The target is a DUF4286 domain-containing protein from unclassified Ignavibacteriales.

Target sequence: MIYYKVNISLNKNIENKWLDWMNKIHVPEVLNTGYFLGHKILKNIQPENDQDKVEYTIMYECESINKYLEYSVKAAPELQKKHTELFKGTFTANREILEAI

Starting antibody Fv: VH: QVQLQQPGAELVKPGASVKLSCKASGYTSPFALDHWVKQRPGHGLEWIGEIIPILDIINYNEKIQKKATLTADKSSSTAFMQLSSLTSEDSAVYYCAREEPKLNSYVWGAGTTVTVSS VL: DILLTQSPAILSVSPGERVSFSCRASQSVSRFLHWYQQRTNGSPRLLIKYATDLDSGIPSRFSGSGSGTDFTLSINSVESEDIANYYCQQSFGPTSTFGSGTKLEIK

The predicted pose of the binder on its target:
Amino acid sequence: MIYYKVNISLNKNIENKWLDWMNKIHVPEVLNTGYFLGHKILKNIQPENDQDKVEYTIMYECESINKYLEYSVKAAPELQKKHTELFKGTFTANREILEAI
Amino acid sequence: QVQLQQPGAELVKPGASVKLSCKASGYTSPFALDHWVKQRPGHGLEWIGEIIPILDIINYNEKIQKKATLTADKSSSTAFMQLSSLTSEDSAVYYCAREEPKLNSYVWGAGTTVTVSS
Amino acid sequence: DILLTQSPAILSVSPGERVSFSCRASQSVSRFLHWYQQRTNGSPRLLIKYATDLDSGIPSRFSGSGSGTDFTLSINSVESEDIANYYCQQSFGPTSTFGSGTKLEIK
Repeated sequence: MIYYKVNISLNKNIENKWLDWMNKIHVPEVLNTGYFLGHKILKNIQPENDQDKVEYTIMYECESINKYLEYSVKAAPELQKKHTELFKGTFTANREILEAI
Repeated sequence: QVQLQQPGAELVKPGASVKLSCKASGYTSPFALDHWVKQRPGHGLEWIGEIIPILDIINYNEKIQKKATLTADKSSSTAFMQLSSLTSEDSAVYYCAREEPKLNSYVWGAGTTVTVSS
Repeated sequence: DILLTQSPAILSVSPGERVSFSCRASQSVSRFLHWYQQRTNGSPRLLIKYATDLDSGIPSRFSGSGSGTDFTLSINSVESEDIANYYCQQSFGPTSTFGSGTKLEIK
């Protein structure tokens, strides 16, 4: 099992708008590509750092590294572009690929 | 700019196989995708499949399963499509197209006209 | 399979008129919808990628709109060189499909 982990740091003032868009639009679009089996959205509780920021982790389940790599080439650039167009200047993101042992 | 070179025509007999080539010049991306598209005379475009050679990923149109086999030769920058057990319904123009995600571009070959006749 | 329905099959317009081409997907394809022009005896030519993005070298009279299931290609002032067949294509997920096409004719 491969886990696609997206770590997002947001300005607090856009949190509710971002969560609404993620749950109603973005995550369904990512899942509907057919590359992922499921997801979780997790709010990072510790460490507590910046009072102006909130941190989230989105975990997508993927059956193989090749399924992830196909997604990363064919769909990720455009789907990430949509996110950036809506939330430009209000977030940072980084990504990790994990394998279940 | 990438350019795709395809043979102009292939004349083949029913029941035979043919291997169509698509040679790229000016290859610029390791993650390029090579697509194959069929067009029968007077008909629209039909997607056959794609190959992503660096990842060894091949996706086929399930409706035409087992007719086409996609391969690539990385050393010659050439994609291939083999069509097997040919019938008159396989008479068509076959296009290759290369998608360059890094360059956000999509280039088409001129097509190969395959004629299946006895 | 994701079906793309293009309508109408034929559009006839006068030179200089605005024309719109419709493509409807059987399920959402997000913005993964592309438009092609094919002139008689020519190869397909990419016009619009990802629903709205004009490909390099394509005249600005072409534009695209839509997301999800309903998509439109527009030419704001039709020229004689625009006589062709127009196809939509979806690339959402591992497999792709083309629409049946719309023929543009000039009166």

All structures and effects on binding described here are computed predictions, not measurements.

The first candidate carries LC Y50R/D53Y/P94L (binder residues are marked HC or LC for heavy or light chain, unmarked residues are the target's, and each chain is numbered sequentially). In the starting design, our initial template, LC Y50 rests against E78, LC D53 forms a salt bridge with K81, and LC P94 touches Y35 while its backbone hydrogen-bonds to K74. Predicted binding is greatly reduced. The complex cannot be modelled reliably, so the loss of the salt bridge is only one possible cause.

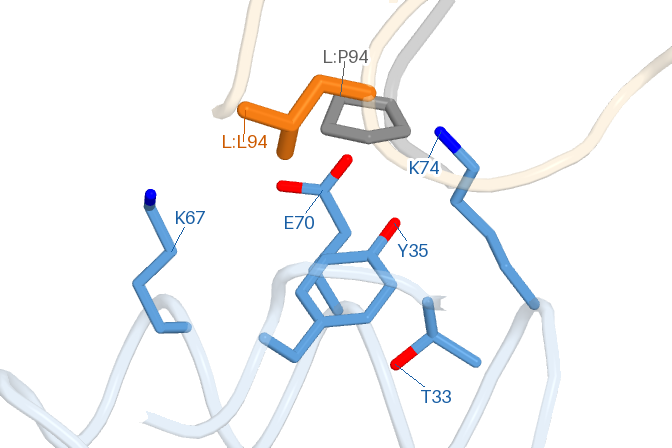
LC P94L near target Y35, E70 and K74, with the old side chain in gray, the new one in orange and target residues in blue. Here and below, any dashes link polar atoms that lie close in one sampled model; the text follows the consensus of the predictions, so the two can differ.

HC I57T changes a CDR-H2 isoleucine that lies against E70. Predicted affinity increases, and this candidate becomes the template. The threonine only grazes E70, but HC I52 and HC L55 now pack against that glutamate. A smaller, more polar side chain may suit the charged surface while letting its neighbours approach.

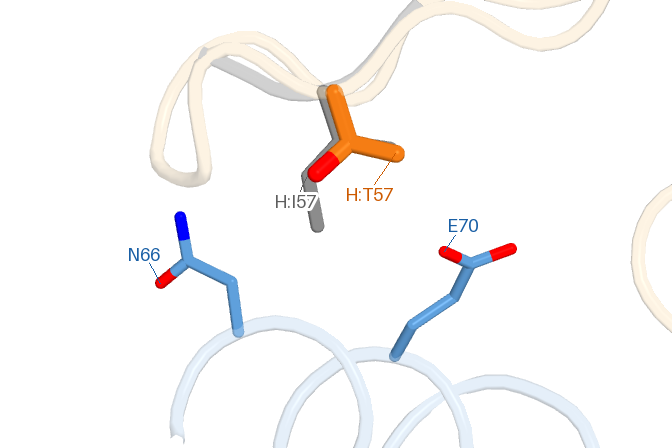
HC I57T beside target N66 and E70.

LC F32M replaces a CDR-L1 ring that contacts A75, E78 and L79. The mutation is predicted to destabilize the complex strongly and is dropped. Methionine reaches the same residues, so the contacts alone do not explain the result. Its flexible chain may fit this helical surface less well than a flat, rigid ring.

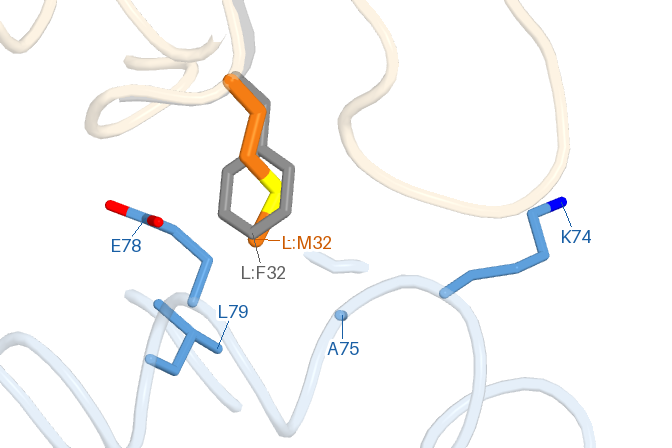
LC F32M with target A75, E78 and L79.

In CDR-L3, LC F92N/P94R replaces the phenylalanine lying against E29, N32 and T33, and the proline that contacts Y35 and K74. Predicted binding is improved, and both mutations enter the template. LC N92 hydrogen-bonds to the backbone of N32. LC R94 keeps the proline's contacts and adds a salt bridge with E70, although it sits near the positive K67. Elsewhere, HC P101 and HC K102 meet P77, while some light-chain polar contacts disappear. The new bonds plausibly outweigh these costs, but neither mutation can be credited alone.

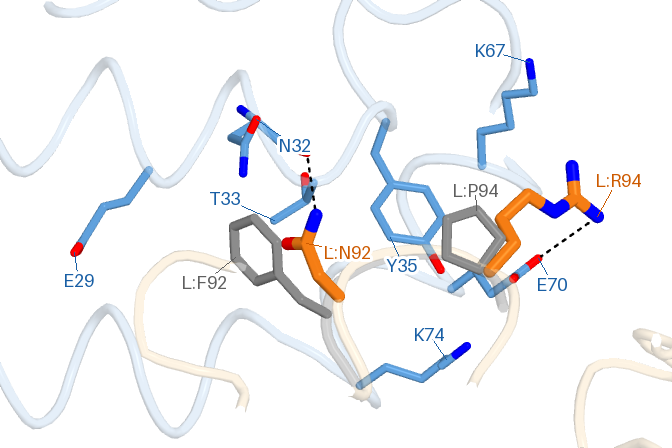
LC F92N/P94R among target N32, Y35, K67, E70 and K74.

HC L55M/T57S alters the leucine that covers L69 and E70, along with the threonine now resting on E70. Predicted affinity decreases sharply, so the template stands. Methionine keeps the leucine's partners, and serine gains a hydrogen bond to E70. These contacts leave the loss unexplained, and show that an added hydrogen bond does not guarantee a better design.

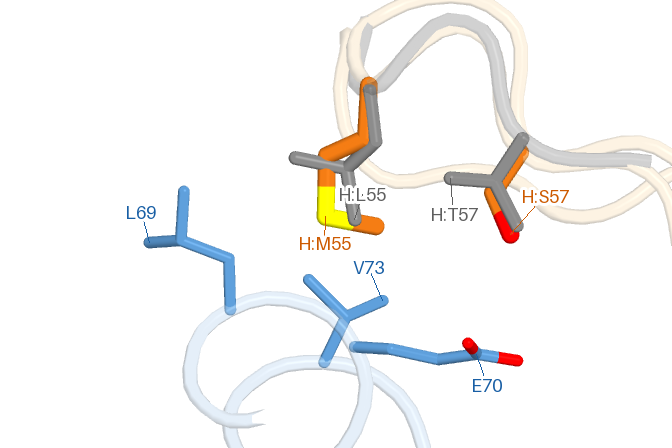
HC L55M/T57S next to target L69, E70 and V73.

The next candidate, HC F31I/L55V, places beta-branched residues where phenylalanine touches V73 and leucine touches L69 and E70. Predicted binding is reduced, and the pair is set aside. HC I31 still meets V73, but HC V55 packs only against L69, and the backbone hydrogen bond from LC R94 to K74 is lost. Poorer packing around E70 may contribute.

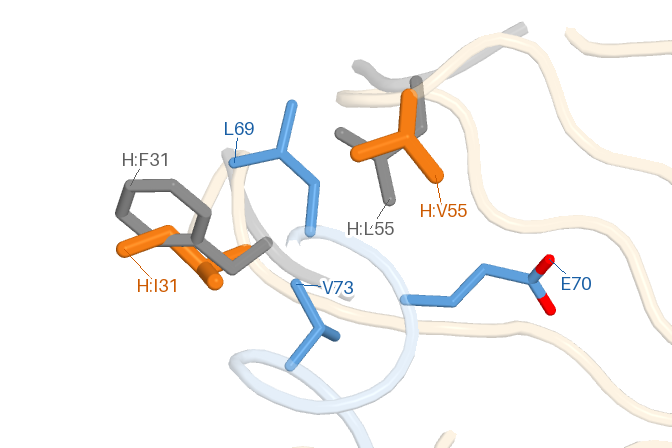
HC F31I/L55V with target L69, E70 and V73.

HC T57N/N59T is combined with LC S30D. In the template, HC T57 lies against E70, HC N59 skims E70 and K74, and LC S30 contacts E29 and hydrogen-bonds to N32. Together, the mutations are predicted to destabilize the complex severely, and none is kept. HC N57 hydrogen-bonds to N66 and E70, while HC T59 makes little contact. LC D30 retains the bond to N32 but places a negative charge beside E29, a repulsion that may outweigh the new bonds.

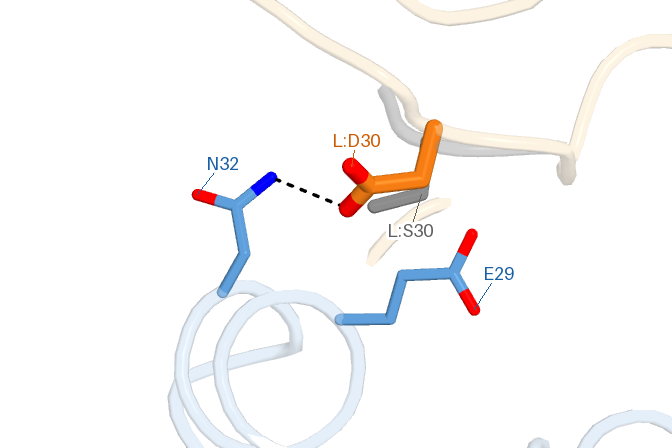
LC S30D beside target E29 and N32.

HC F31L/L33T shrinks two CDR-H1 residues that pack against V73 and K74, respectively. Predicted affinity decreases, leaving the template as it is. Both new side chains only brush the target, and LC G93 and LC R94 lose their backbone hydrogen bonds to K74. The likely problem is that contact is given up with nothing gained in return.

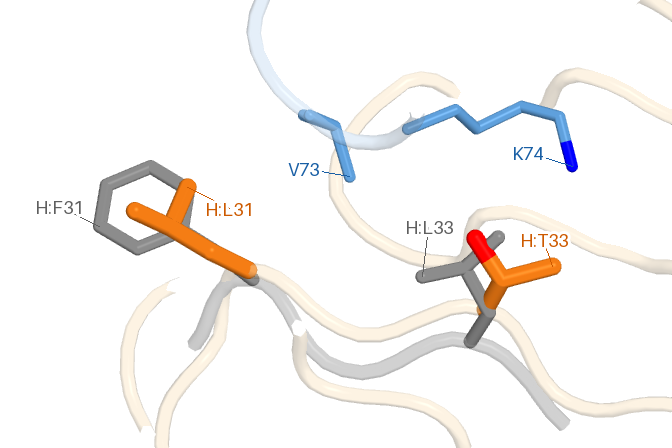
HC F31L/L33T near target V73 and K74.

HC E50Q with LC R94Y removes a charge from each chain. HC E50 forms a salt bridge with K74, while LC R94 forms one with E70 and also contacts Y35 and K74. Predicted binding is much reduced, and the candidate is discarded. No dependable model of the complex emerges, but neither neutral replacement can form a salt bridge, which suggests that one or both charge pairs matter.

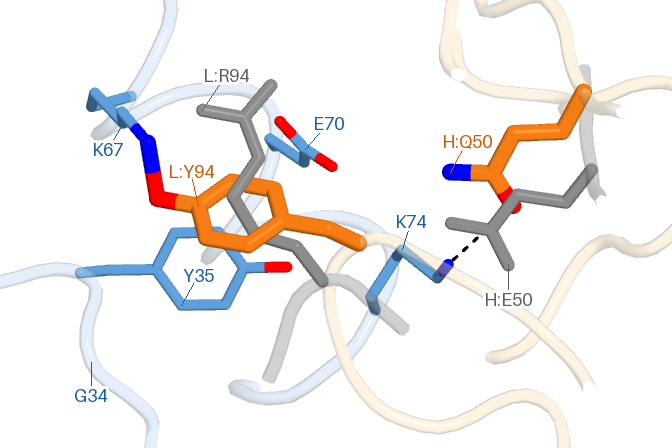
HC E50Q and LC R94Y among target Y35, K67, E70 and K74.

Another candidate joins HC L55P to LC S28D/S30A. HC L55 sits against L69 and E70, the backbone of LC S28 hydrogen-bonds to N32, and LC S30 bonds to N32 while touching E29. There is a large decrease in predicted affinity, and the template is retained. The binding geometry is uncertain, so explanations are tentative: proline may distort CDR-H2, alanine lacks serine's hydroxyl, and aspartate adds negative charge in the neighbourhood of E29.

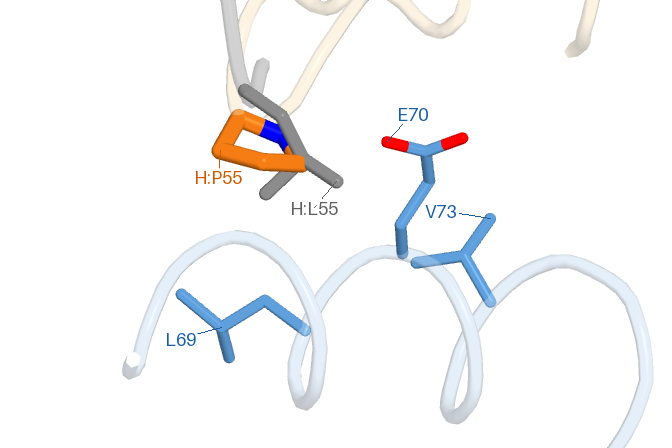
HC L55P overlaid on the template's pose, with target L69, E70 and V73.

HC F31E/L33V/L55A changes the phenylalanine on V73, the leucine on K74 and the leucine on L69 and E70. This combination is predicted to stabilize the complex and becomes the template. HC E31 still packs against V73, whereas HC V33 makes only glancing contact and LC R94 loses its backbone bond to K74. HC A55 keeps the leucine's partners and gains a backbone hydrogen bond to N66, and HC T57 now hydrogen-bonds to E70. Alanine may let CDR-H2 settle closer to the helix, though the effects of the three mutations cannot be separated.

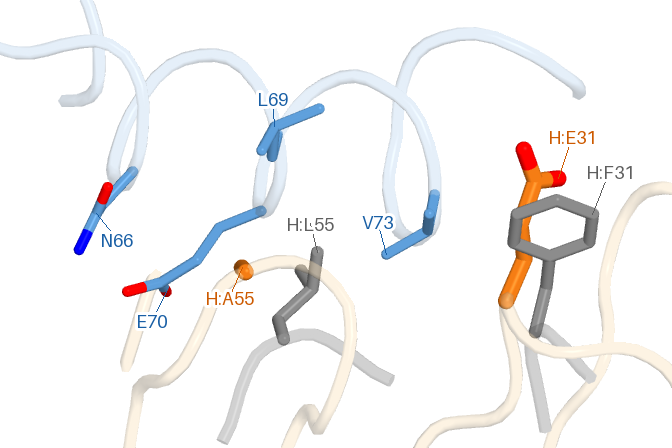
HC F31E/L55A with target N66, L69, E70 and V73.

HC E31F with LC G93E restores the ring where glutamate touches V73, and replaces a glycine whose backbone bonds to K74. Predicted binding is strongly reduced, so neither mutation is adopted. HC F31 contacts V73 as before, but LC E93 loses the backbone bond and scarcely reaches T33, Y35 and K74. The loop may need glycine's conformational freedom, although the reversion could also contribute.

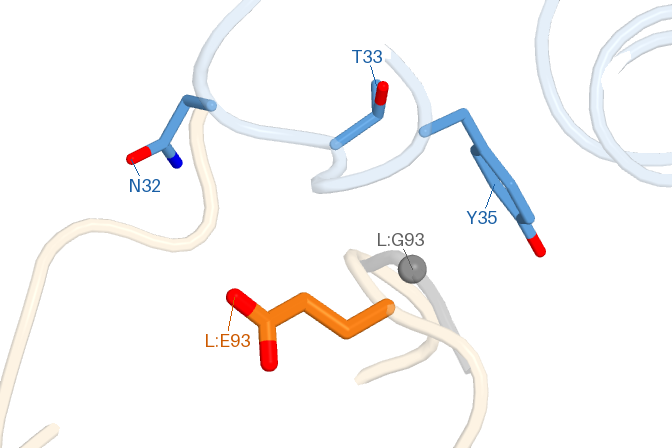
LC G93E near target N32, T33 and Y35.

LC F32L puts a branched aliphatic side chain in place of the ring, which in this template lies on A75 and L79. Predicted affinity decreases steeply, and phenylalanine stays. Leucine contacts A75 and E78 but no longer L79, and nearby contacts rearrange, with LC S28 and LC S30 losing their bonds to N32. Since methionine also fares poorly here, hydrophobicity alone seems insufficient, and the ring's shape probably matters.

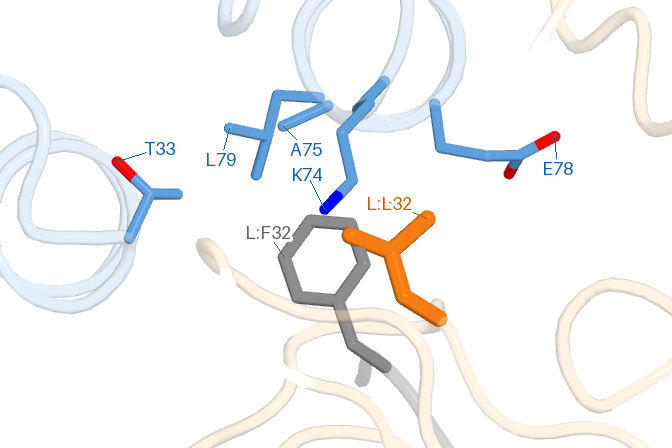
LC F32L beside target A75, E78 and L79.

HC I52R is paired with LC V29F/D53I. HC I52 rests against E70 and K74, LC V29 has marginal contact with N32, and LC D53 forms its salt bridge with K81 near the like-charged E78. The set is predicted to destabilize the complex greatly and is not carried forward. Its new contacts cannot be assigned with confidence. Arginine might repel K74, phenylalanine might crowd CDR-L1, and isoleucine cannot balance the charge of K81.

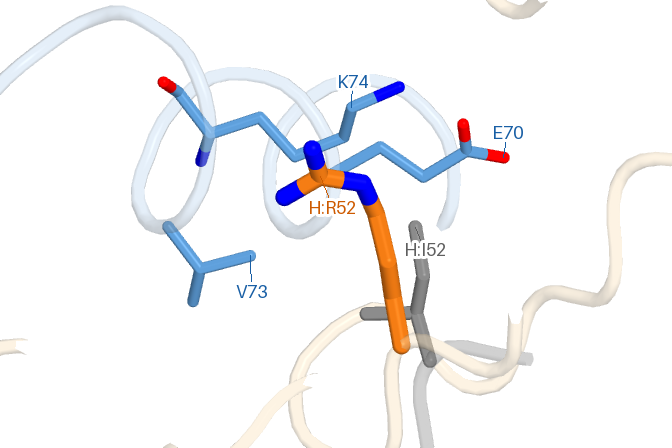
HC I52R superimposed on the template's pose, with target E70, V73 and K74.

HC T57I/P101A with LC N92F reverts two positions and alters CDR-H3. In the template, HC T57 hydrogen-bonds to E70, HC P101 touches P77, and LC N92 bonds to the backbone of N32. Predicted binding is reduced by a wide margin, and the template holds. HC I57 packs against E70, HC A101 against P77, and LC F92 against N32 and T33. Both hydrogen bonds are gone, however, as are those from LC S28 and LC S30 to N32. Nonpolar packing seems a poor substitute for these bonds despite some new contacts elsewhere, and removing proline may also loosen CDR-H3.

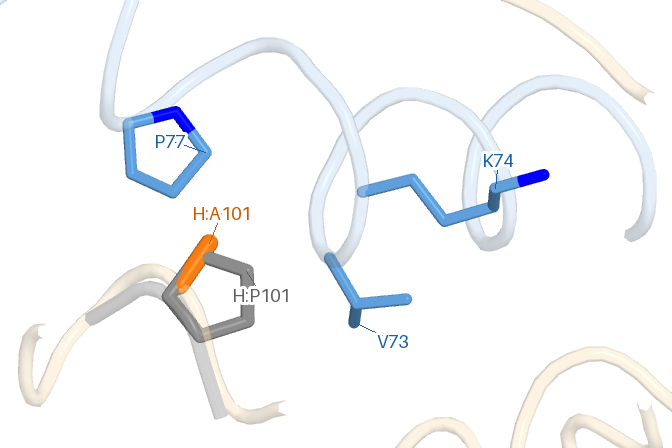
HC P101A near target V73, K74 and P77.

The best design therefore carries HC F31E/L33V/L55A/I57T and LC F92N/P94R. Its predicted binding is greatly improved over the start, and its interface is modelled with confidence.

Final design: VH: QVQLQQPGAELVKPGASVKLSCKASGYTSPEAVDHWVKQRPGHGLEWIGEIIPIADTINYNEKIQKKATLTADKSSSTAFMQLSSLTSEDSAVYYCAREEPKLNSYVWGAGTTVTVSS VL: DILLTQSPAILSVSPGERVSFSCRASQSVSRFLHWYQQRTNGSPRLLIKYATDLDSGIPSRFSGSGSGTDFTLSINSVESEDIANYYCQQSNGRTSTFGSGTKLEIK

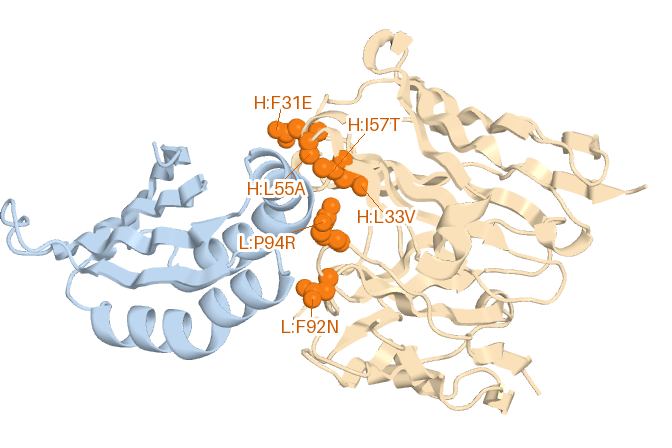
The whole final complex, with the target in pale blue, the binder in pale orange and side chains that differ from the start as orange spheres.

The predictions favor a binder that complements the target's E70 and K74. That means an acidic HC E50 facing K74, a basic LC R94 facing E70, small hydrogen-bonding residues at HC T57 and HC N59, and a nonpolar HC I52 lying across both target side chains. Nearby, a small HC A55 is favored in combination with HC E31 and HC V33. Around N32, the preferred residues are neutral and polar, namely LC S28, LC S30 and LC N92. The aromatic LC F32 on A75 and L79 has especially direct support from single mutations. LC G93 at K74, LC D53 at K81 and HC P101 on P77 appear worth keeping, though each is changed only alongside other positions. The predictions argue against trading the LC F32 ring for an aliphatic chain and, more tentatively, against placing acids beside E29, neutralizing salt bridges, or shrinking side chains without gaining contacts in return.